A protein surface that mixes greasy side chains with charges of both signs poses an awkward chemical problem: a binder has to cover the nonpolar parts closely without stranding polar groups or pushing like charges together. The site considered here, on a DUF985 domain-containing protein from oysters (Ostreidae), was such a surface. Its strands and loops offered prolines, aromatic rings and aliphatic side chains alongside acids and arginines.

The target sequence was: MSADEEIDHLVRSLELIPHPEGGYFGEQYRTDRQVTFIQPNKFDGPRDGGSCIYYLLKSGKYVSFHLPLFDEIFLWHAGGPAKIYTIDNEGKLTQSILGDTLKNGDYRYQVTVRHDTWYAVEPMEQTQYVLFGAVVIPGWALQDWTQGKRADLLEKFPQHGELIKRLCKE

The binder, a nanobody of 115 residues, began as: QVQLVESGGGLVQAGGSLRLSCAASGFISNDAWMYWYRQAPGKEREWVAAIFGEDDAKEYADSVKGRFTISRDNAKNTVYLQMNSLKPEDTAVYYCYVLTRRDYWGQGTQVTVSA

Predicted starting complex, target first:
């Protein structure tokens, strides 16, 4: 089965829909209870306790640098590996590889990105597609993340200029 | 609370056109993600068109690409689906779906394309 046939099969079978940054996603679970936080936070009111999606990311596409208020756990499911880049508040860059640990010991089936951390995701060069799960705590909401703008992030993190030019929206 | 009301469905002959509207009651942010779905008898619901964010980026299912056009008017809180060169295979109930803070579904509007 070609990569394109696998993608079509997954999109239909998992009922995935287009994501604005390319690729496809679908929510598989969302709690029916709301939470508020005891610790200081930036949410403007209660949120659902958690949500979980499938995300299918294709070769040549990427999830651009953005800053969520929520925690996110990435769970590798199928396809090839993908890189997850994080930049913390001090400007420290970390790179993780989401993928099949049985194929490469540096790959991880599961990667966590803490709240208030800039992150981006791209398939590795050999990857035709990657299917992963994403658990979001508290549940995902459109207003709970800020898309990074290239000029702003270049000013904030000039030491990472090459990566930012590649993985940020204008 | 947001309610979505679809309109513009009906009976049309193959090759014809229809324009569907989905009017929202209540506030929808300019960066909302909006989709049209359809469900034919005996089949699962499938998306056909999507429009995203402030730049109105658009995506279409292969089966409708080149024939359908999604658009929106933020001042009217309305999303549209212009359907041209209609085929009998396009016969379905068409639903509006809006994702913002929560997801919202409309009640659907029937489109029937006769041979």
């Amino acid at each position: 089965m070609s990569a394109d046939e696998e993608i079509d099969h997954l999109v239909r079978s998992l009922e995935l829909i287009p994501h604005p940054e390319g690729g496809y996603f679908g929510e598989q679970y969302r709690t029916d209870r709301q939470v508020t936080f005891i610790q200081p936070n930036k949410f403007d009111g209660p949120r659902d306790g958690g949500s979980c999606i499938y995300y299918l990311l294709k070769s040549g596409k990427y999830v651009s640098f953005h800053l969520p208020l929520f925690d996110e756990i990435f769970l590798w499911h199928a396809g090839g590996p993908a890189k997850i880049y994080t930049i913390d508040n001090e400007g420290k860059l970390t790179q993780s590889i989401l993928g099949d640990t049985l194929k490469n010991g540096d790959y991880r089936y599961q990667v966590t990105v803490r709240h208030d951390t800039w992150y981006a995701v791209e398939p590795m060069e050999q990857t035709q597609y990657v299917l992963f799960g994403a658990v979001v705590i508290p549940g995902w909401a459109l207003q709970d993340w800020t898309q990074g703008k290239r000029a702003d992030l270049l000013e904030k993190f000039p030491q990472h200029g090459e990566l930012i030019k590649r993985l940020c929206k204008e | 609370q947001v309610q979505l009301v679809e309109s513009g469905g009906g009976l049309v002959q193959a090759g014809g056109s229809l324009r569907l509207s989905c009017a929202a009651s209540g506030f929808i942010s300019n960066d909302a993600w909006m989709y049209w779905y359809r469900q034919a008898p005996g089949k699962e619901r499938e998306w056909v068109a999507a429009i995203f964010g402030e730049d109105d980026a658009k995506e279409y299912a292969d089966s409708v690409k080149g024939r359908f056009t999604i658009s929106r008017d933020n001042a009217k809180n309305t999303v549209y689906l212009q359907m041209n060169s209609l085929k009998p295979e396009d016969t379905a109930v068409y639903y509006c779906y809006v994702l913002t803070r929560r997801d919202y579904w409309g009640q659907g509007t029937q489109v029937t394309v006769s041979a």

All structures and binding outcomes described here were computed predictions, and none was measured. Residues are numbered sequentially along each chain, not by an antibody scheme. Each variant carried one swap and was compared with the baseline, meaning the best design up to that point.

Swapping the binder's Thr100 to Ser, in CDR3, increased predicted affinity relative to the starting design. Threonine had only grazed the target's Leu142, and serine made similarly faint contact with Leu142 and Gln143, while the binder's Asp31 stopped packing against Leu142. These contacts did not explain the gain. Serine lacks threonine's branch at the beta carbon, the side-chain atom next to the backbone, so it may have let the loop settle more comfortably. Ser100 was carried forward.

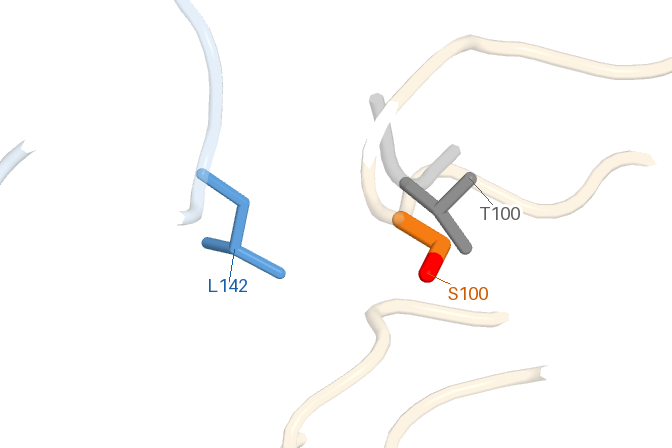
Thr100 to Ser beside the target's Leu142, with the old side chain in gray, the new one in orange and target residues in blue. These views use one predicted model apiece and draw its polar contacts as dashes; a bond that most other predictions lack is treated as absent in the text.

With Tyr35 to Val, in CDR1, the nanobody was predicted to bind far more loosely, and the baseline stood. Tyrosine had rested against the target's Ile17 and made a hydrogen bond to the backbone of Pro18. Valine is much shorter and has no hydroxyl, so it probably could not fill that double role. The variant had no reliable placement on the target, which left its own contacts unknown.

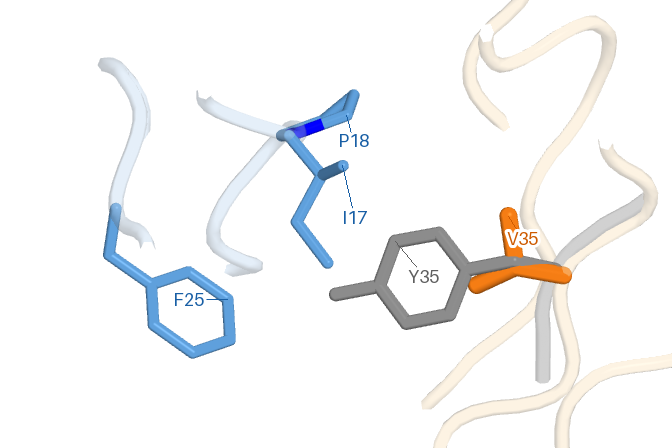
Tyr35 to Val, laid onto the earlier design's pose, with the target's Ile17, Pro18 and Phe25.

Glu59 to Ser, in CDR2, yielded a binder expected to grip the target far less firmly, and it was set aside. Both side chains packed against the target's Pro18, and the binder's Leu99 even gained a contact with the target's Phe25. Glutamate's length or charge may have mattered, but the contacts did not account for so large a loss.

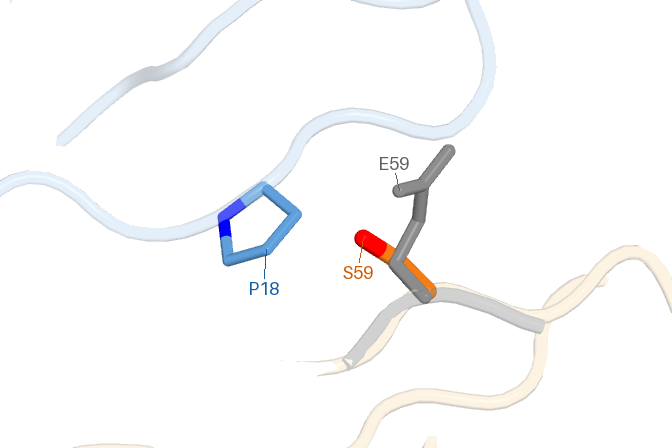
Glu59 to Ser next to the target's Pro18.

For Phe52 to Val, also in CDR2, the computed verdict was strongly detrimental. The phenyl ring had lain across the target's Pro18, His19 and Pro20, and without it no dependable pose emerged. Aromatic faces pair well with proline and histidine rings, and a small, forked side chain probably could not cover the same stretch. Phe52 stayed.

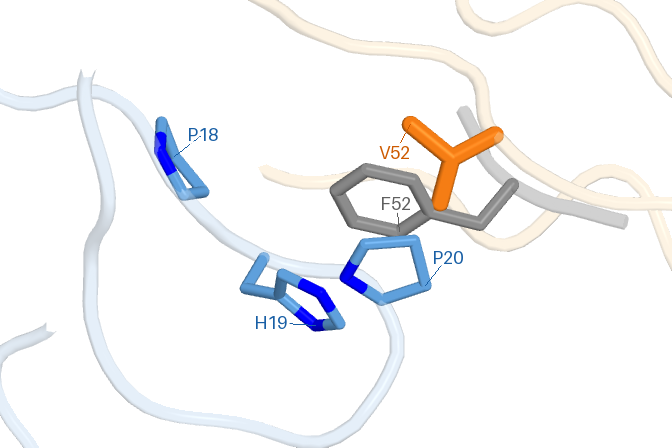
Phe52 to Val with the target's Pro18, His19 and Pro20.

What Trp33 to Phe, in CDR1, did to predicted binding was weaken it greatly. Tryptophan had spanned the target's His19, Pro20, Phe25, Trp140 and Leu142, touching parts of the chain that lie far apart in sequence. The phenylalanine variant could not be placed with confidence and was dropped. Aromatic character alone seemed insufficient, perhaps because a single ring lacked the reach of tryptophan's fused pair.

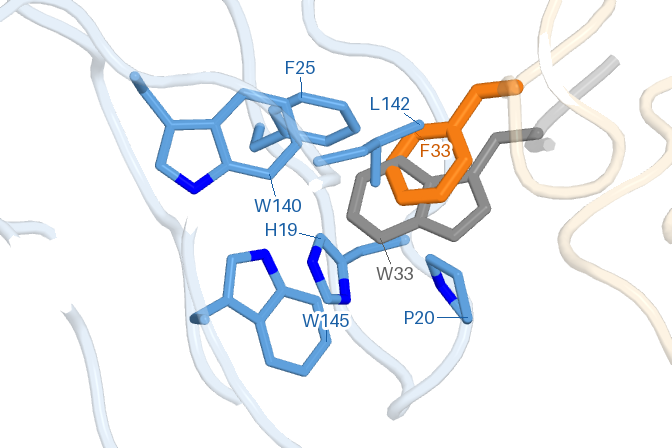
Trp33 to Phe among the target's His19, Pro20, Phe25, Trp140, Leu142 and Trp145.

In the variant with Phe52 to Ile, modelled affinity decreased sharply relative to the baseline, which was kept. Where phenylalanine had covered the target's Pro18 through Pro20, isoleucine gave no trustworthy arrangement. It is larger than valine and thoroughly hydrophobic, so the two results together suggested that this spot needed the breadth and flatness of a ring.

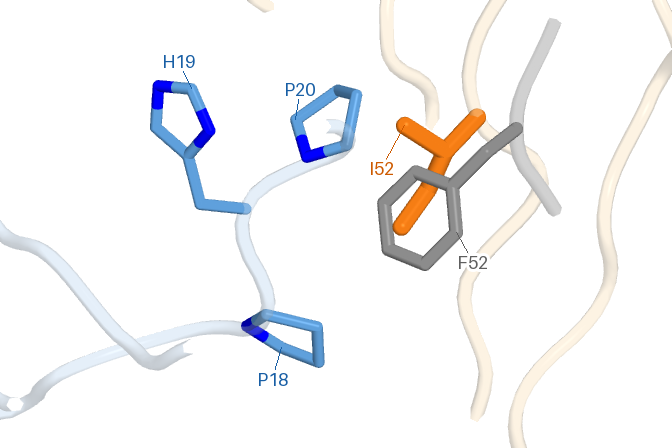
Phe52 to Ile alongside the target's Pro18, His19 and Pro20.

With Asp103 to Pro, in CDR3, the nanobody was predicted to bind more tightly. Aspartate had sat near the target's Glu27, bringing negative charges together. Proline carried no charge and packed against the target's Arg30, and the binder's Leu99 picked up a contact with the target's Phe25. Relief of repulsion was a plausible cause, though the new packing or proline's stiffer backbone could have contributed. Pro103 joined Ser100 in the baseline.

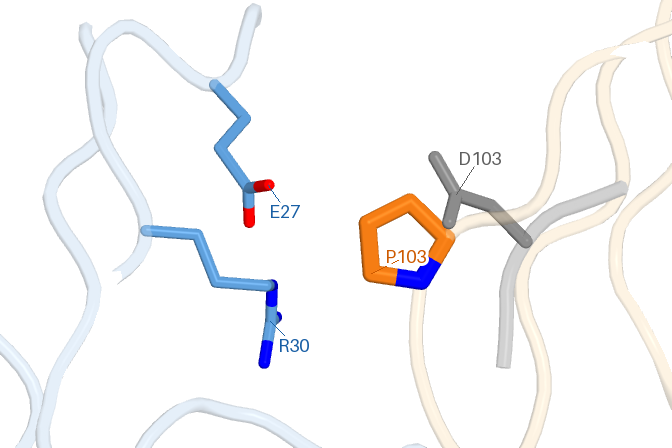
Asp103 to Pro with the target's Glu27 and Arg30.

Tyr35 to Met yielded a binder predicted to hold the target far less firmly than this new baseline. Here tyrosine lay against the target's Ile17 and Pro18 and still bonded to the Pro18 backbone, whereas the methionine variant found no convincing pose. Methionine has more reach than valine but supplies neither a ring nor a hydroxyl, so added nonpolar length apparently was no substitute. Tyr35 was retained.

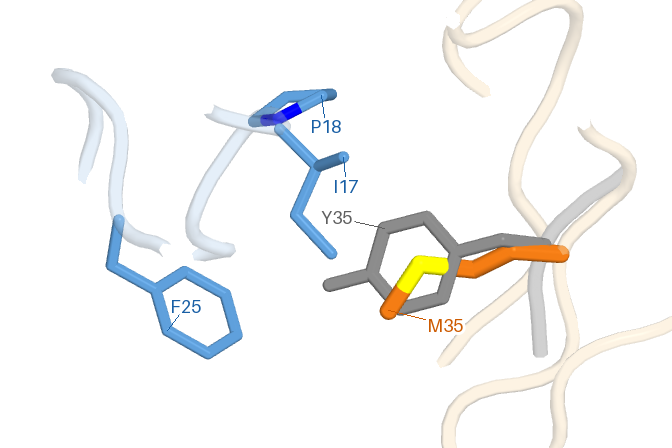
Tyr35 to Met, superimposed on the earlier design's pose, near the target's Ile17, Pro18 and Phe25.

Ser100 to Ile was judged strongly detrimental in the prediction and was discarded. In the baseline, Ser100 now made a backbone-to-backbone hydrogen bond with the target's Leu142. Isoleucine kept that bond, and the binder's Pro103 added packing against the target's Glu27, so no lost contact explained the drop. Isoleucine is beta-branched like the original threonine, and bulkier, which hinted that this loop position disliked crowding near its backbone.

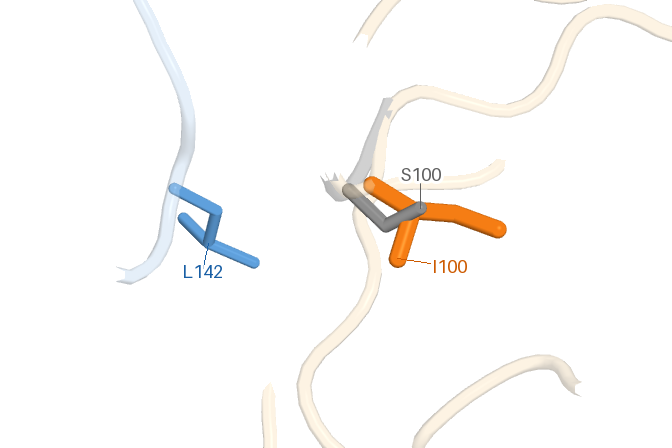
Ser100 to Ile beside the target's Leu142.

Ser100 to Ala left predicted binding about as it was. The hydrogen bond to the target's Leu142 persisted, as a bond between main-chain atoms can when a side chain changes. Alanine is serine without the hydroxyl, so the comparison suggested that serine's merit lay in being small and unbranched. With nothing gained, the baseline kept Ser100.

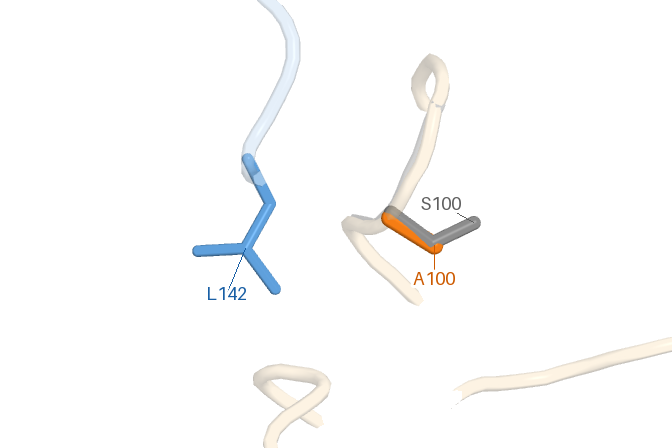
Ser100 to Ala beside the target's Leu142.

Swapping Trp33 to Ile decreased computed affinity greatly relative to the baseline. Tryptophan by now reached the target's Trp145 as well as His19, Pro20, Phe25, Trp140 and Leu142. Isoleucine held on to Pro20 alone. It probably left much of the nonpolar patch uncovered, and the swap was not kept.

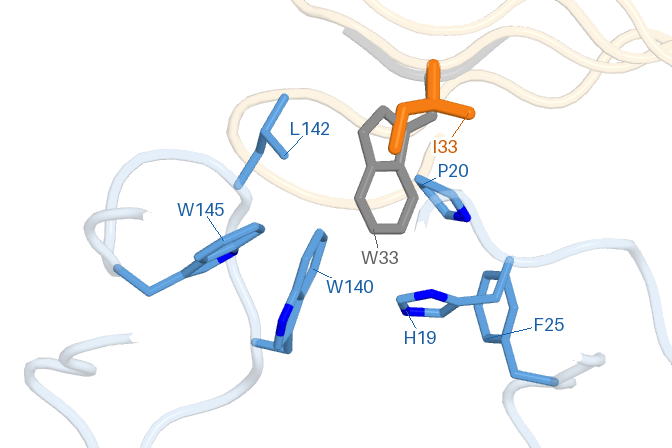
Trp33 to Ile with the target's His19, Pro20, Phe25, Trp140, Leu142 and Trp145.

With Trp33 to Met, the nanobody was again expected to bind far more loosely, so tryptophan remained. Methionine is long and flexible and can often adapt to an irregular hollow. Here it too touched only the target's Pro20, giving up Leu142 and all of tryptophan's aromatic partners. Flexibility seemed unable to replace a broad, rigid face.

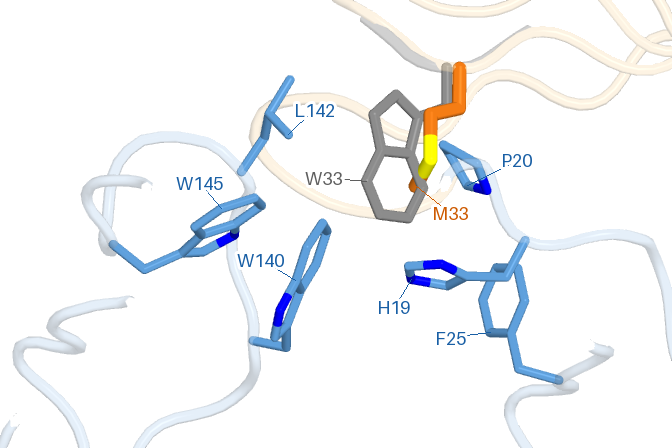
Trp33 to Met amid the target's His19, Pro20, Phe25, Trp140, Leu142 and Trp145.

Pro103 to Arg yielded a binder predicted to grip about as firmly as the baseline. Proline's packing against the target's Arg30 gave way to a salt bridge with the target's Glu27. However, the new positive charge also lay close to Arg30, and the binder's Ser100 lost its backbone bond to the target's Leu142. The gains and costs may have cancelled, a common difficulty when opposite charges sit side by side on a target. Pro103 stayed in place.

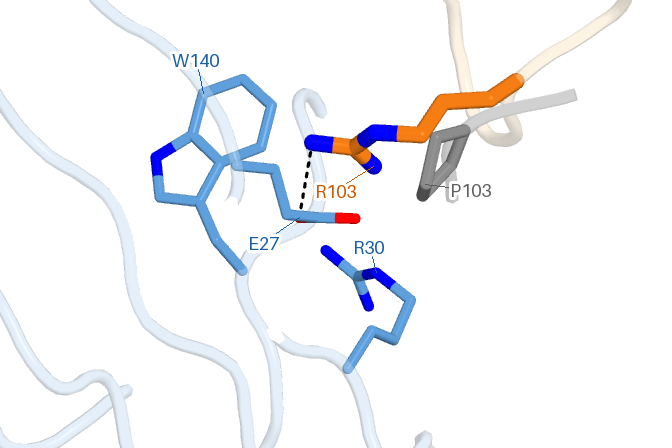
Pro103 to Arg with the target's Glu27, Arg30 and Trp140.

For Trp33 to Val, the modelled verdict was heavily detrimental, and the baseline was unchanged. Tryptophan's wide footprint on the target shrank once more to Pro20. Valine, isoleucine, methionine and phenylalanine are all hydrophobic and all smaller than tryptophan, so their shared outcome pointed to the size and shape of the indole ring system.

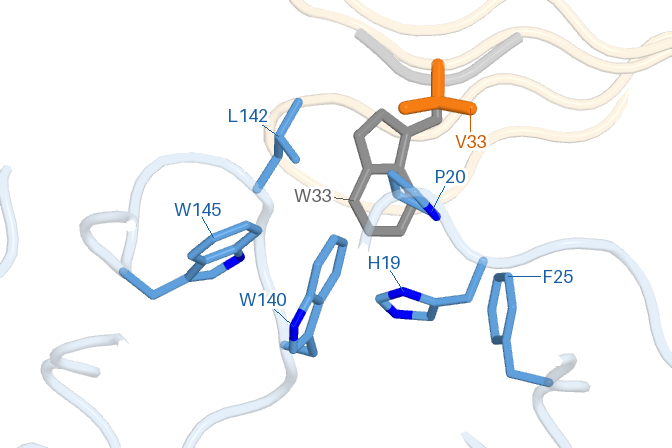
Trp33 to Val among the target's His19, Pro20, Phe25, Trp140, Leu142 and Trp145.

The effect of Tyr35 to Ser on predicted binding was to weaken it severely, and the swap was rejected. Tyrosine's fit against the target's Ile17 and Pro18 gave way to an uncertain placement of the whole binder. Serine has a hydroxyl, but probably held it too close to its own backbone to reach that of Pro18. Taken with valine and methionine, this suggested that tyrosine's ring served both as a packing surface and as a spacer for the hydrogen bond, although no variant separated those roles.

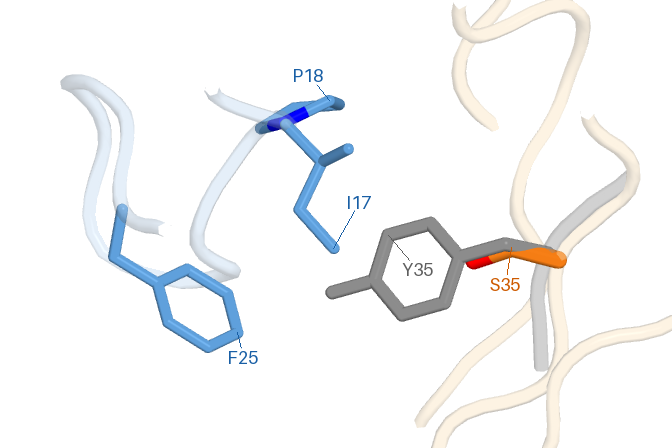
Tyr35 to Ser, laid onto the earlier design's pose, with the target's Ile17, Pro18 and Phe25.

In the variant with Leu99 to Pro, in CDR3, predicted affinity fell far below that of the baseline. Leucine had nestled against the target's Phe25 and Trp140, while the proline variant had no pose reliable enough to interpret. Proline both shortens the side chain's reach and restricts the backbone, and either could have done the damage. Leu99 was kept.

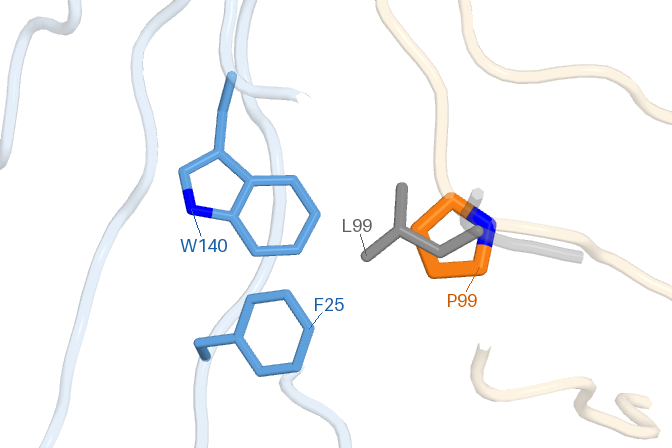
Leu99 to Pro, overlaid on the earlier design's pose, with the target's Phe25 and Trp140.

With Leu99 to Ser, the nanobody was computed to bind much more loosely, and the baseline again stood. Serine merely brushed the target's Trp140 and Leu142, and the contact with Phe25 disappeared. Because serine imposes none of proline's backbone restrictions, the simplest reading of both variants was that these target rings needed a sizeable nonpolar partner.

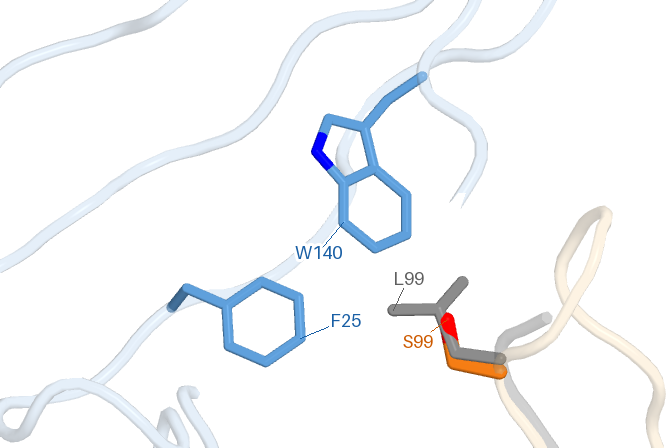
Leu99 to Ser near the target's Phe25 and Trp140.

Met34 to Val, in CDR1, yielded a binder predicted to grip more firmly than the baseline, and the swap was adopted. Neither residue made a lasting contact with the target, so the interface offered no direct explanation. This position usually points into a nanobody's core, and here it lay between the binder's Trp33 and Tyr35. Valine, which favors extended strands, may have helped hold those neighbors in place.

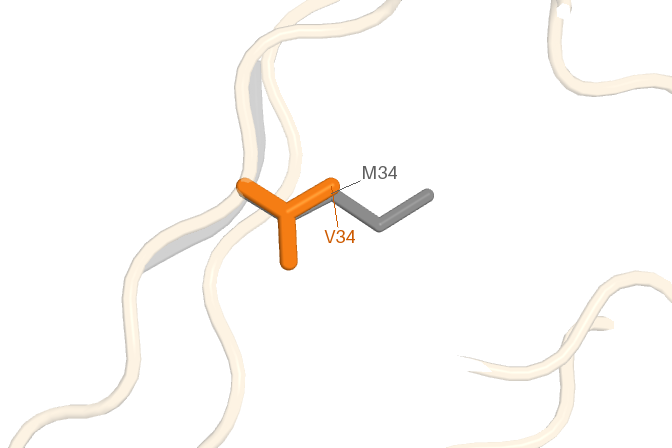
Met34 to Val on the binder, with no target residue close enough to be drawn.

The best design overall combined Met34 to Val, Thr100 to Ser and Asp103 to Pro. It was predicted to bind far better than the starting nanobody, and its interface was modelled with confidence.

Its sequence was: QVQLVESGGGLVQAGGSLRLSCAASGFISNDAWVYWYRQAPGKEREWVAAIFGEDDAKEYADSVKGRFTISRDNAKNTVYLQMNSLKPEDTAVYYCYVLSRRPYWGQGTQVTVSA

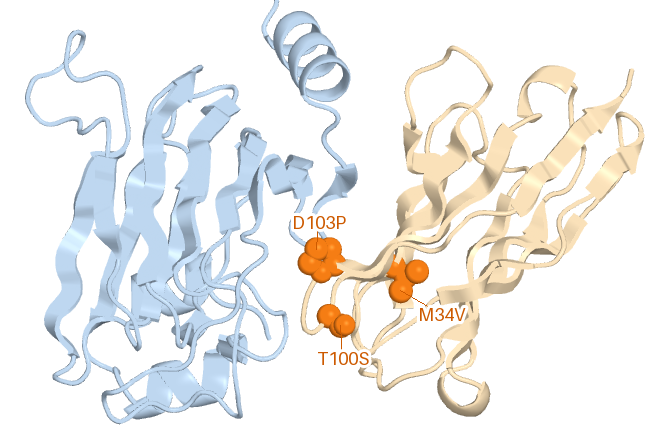
The whole final complex, with the target in pale blue, the binder in pale orange and the side chains that differ from the start as orange spheres.

The predictions favored a binder that met this target's nonpolar patch with large, well-matched side chains. That meant tryptophan at binder position 33 to span the target surface from His19 and Pro20 to Trp140 and Trp145, tyrosine at 35 to cover Ile17 and bond to the Pro18 backbone, phenylalanine at 52 over the target's prolines, and leucine at 99 against its Phe25. Every replacement tried at these positions was much worse, even the hydrophobic ones. Glutamate was also strongly preferred to serine at binder position 59, for unclear reasons. In the final model, the binder's framework residues Tyr37 and Trp47 added packing around the target's Ile17, and its Arg101 and Arg102 formed salt bridges with the target's Asp44 and Asp48, respectively, though each also lay near a target arginine. None of these supporting positions was varied.

Around that core, the predictions favored valine over methionine at binder position 34, a small, unbranched serine or alanine at 100, and proline or arginine at 103. They argued against beta-branching at 100, against aspartate at 103 near the target's Glu27 and, most consistently, against shrinking the binder's aromatic side chains at 33, 35 and 52.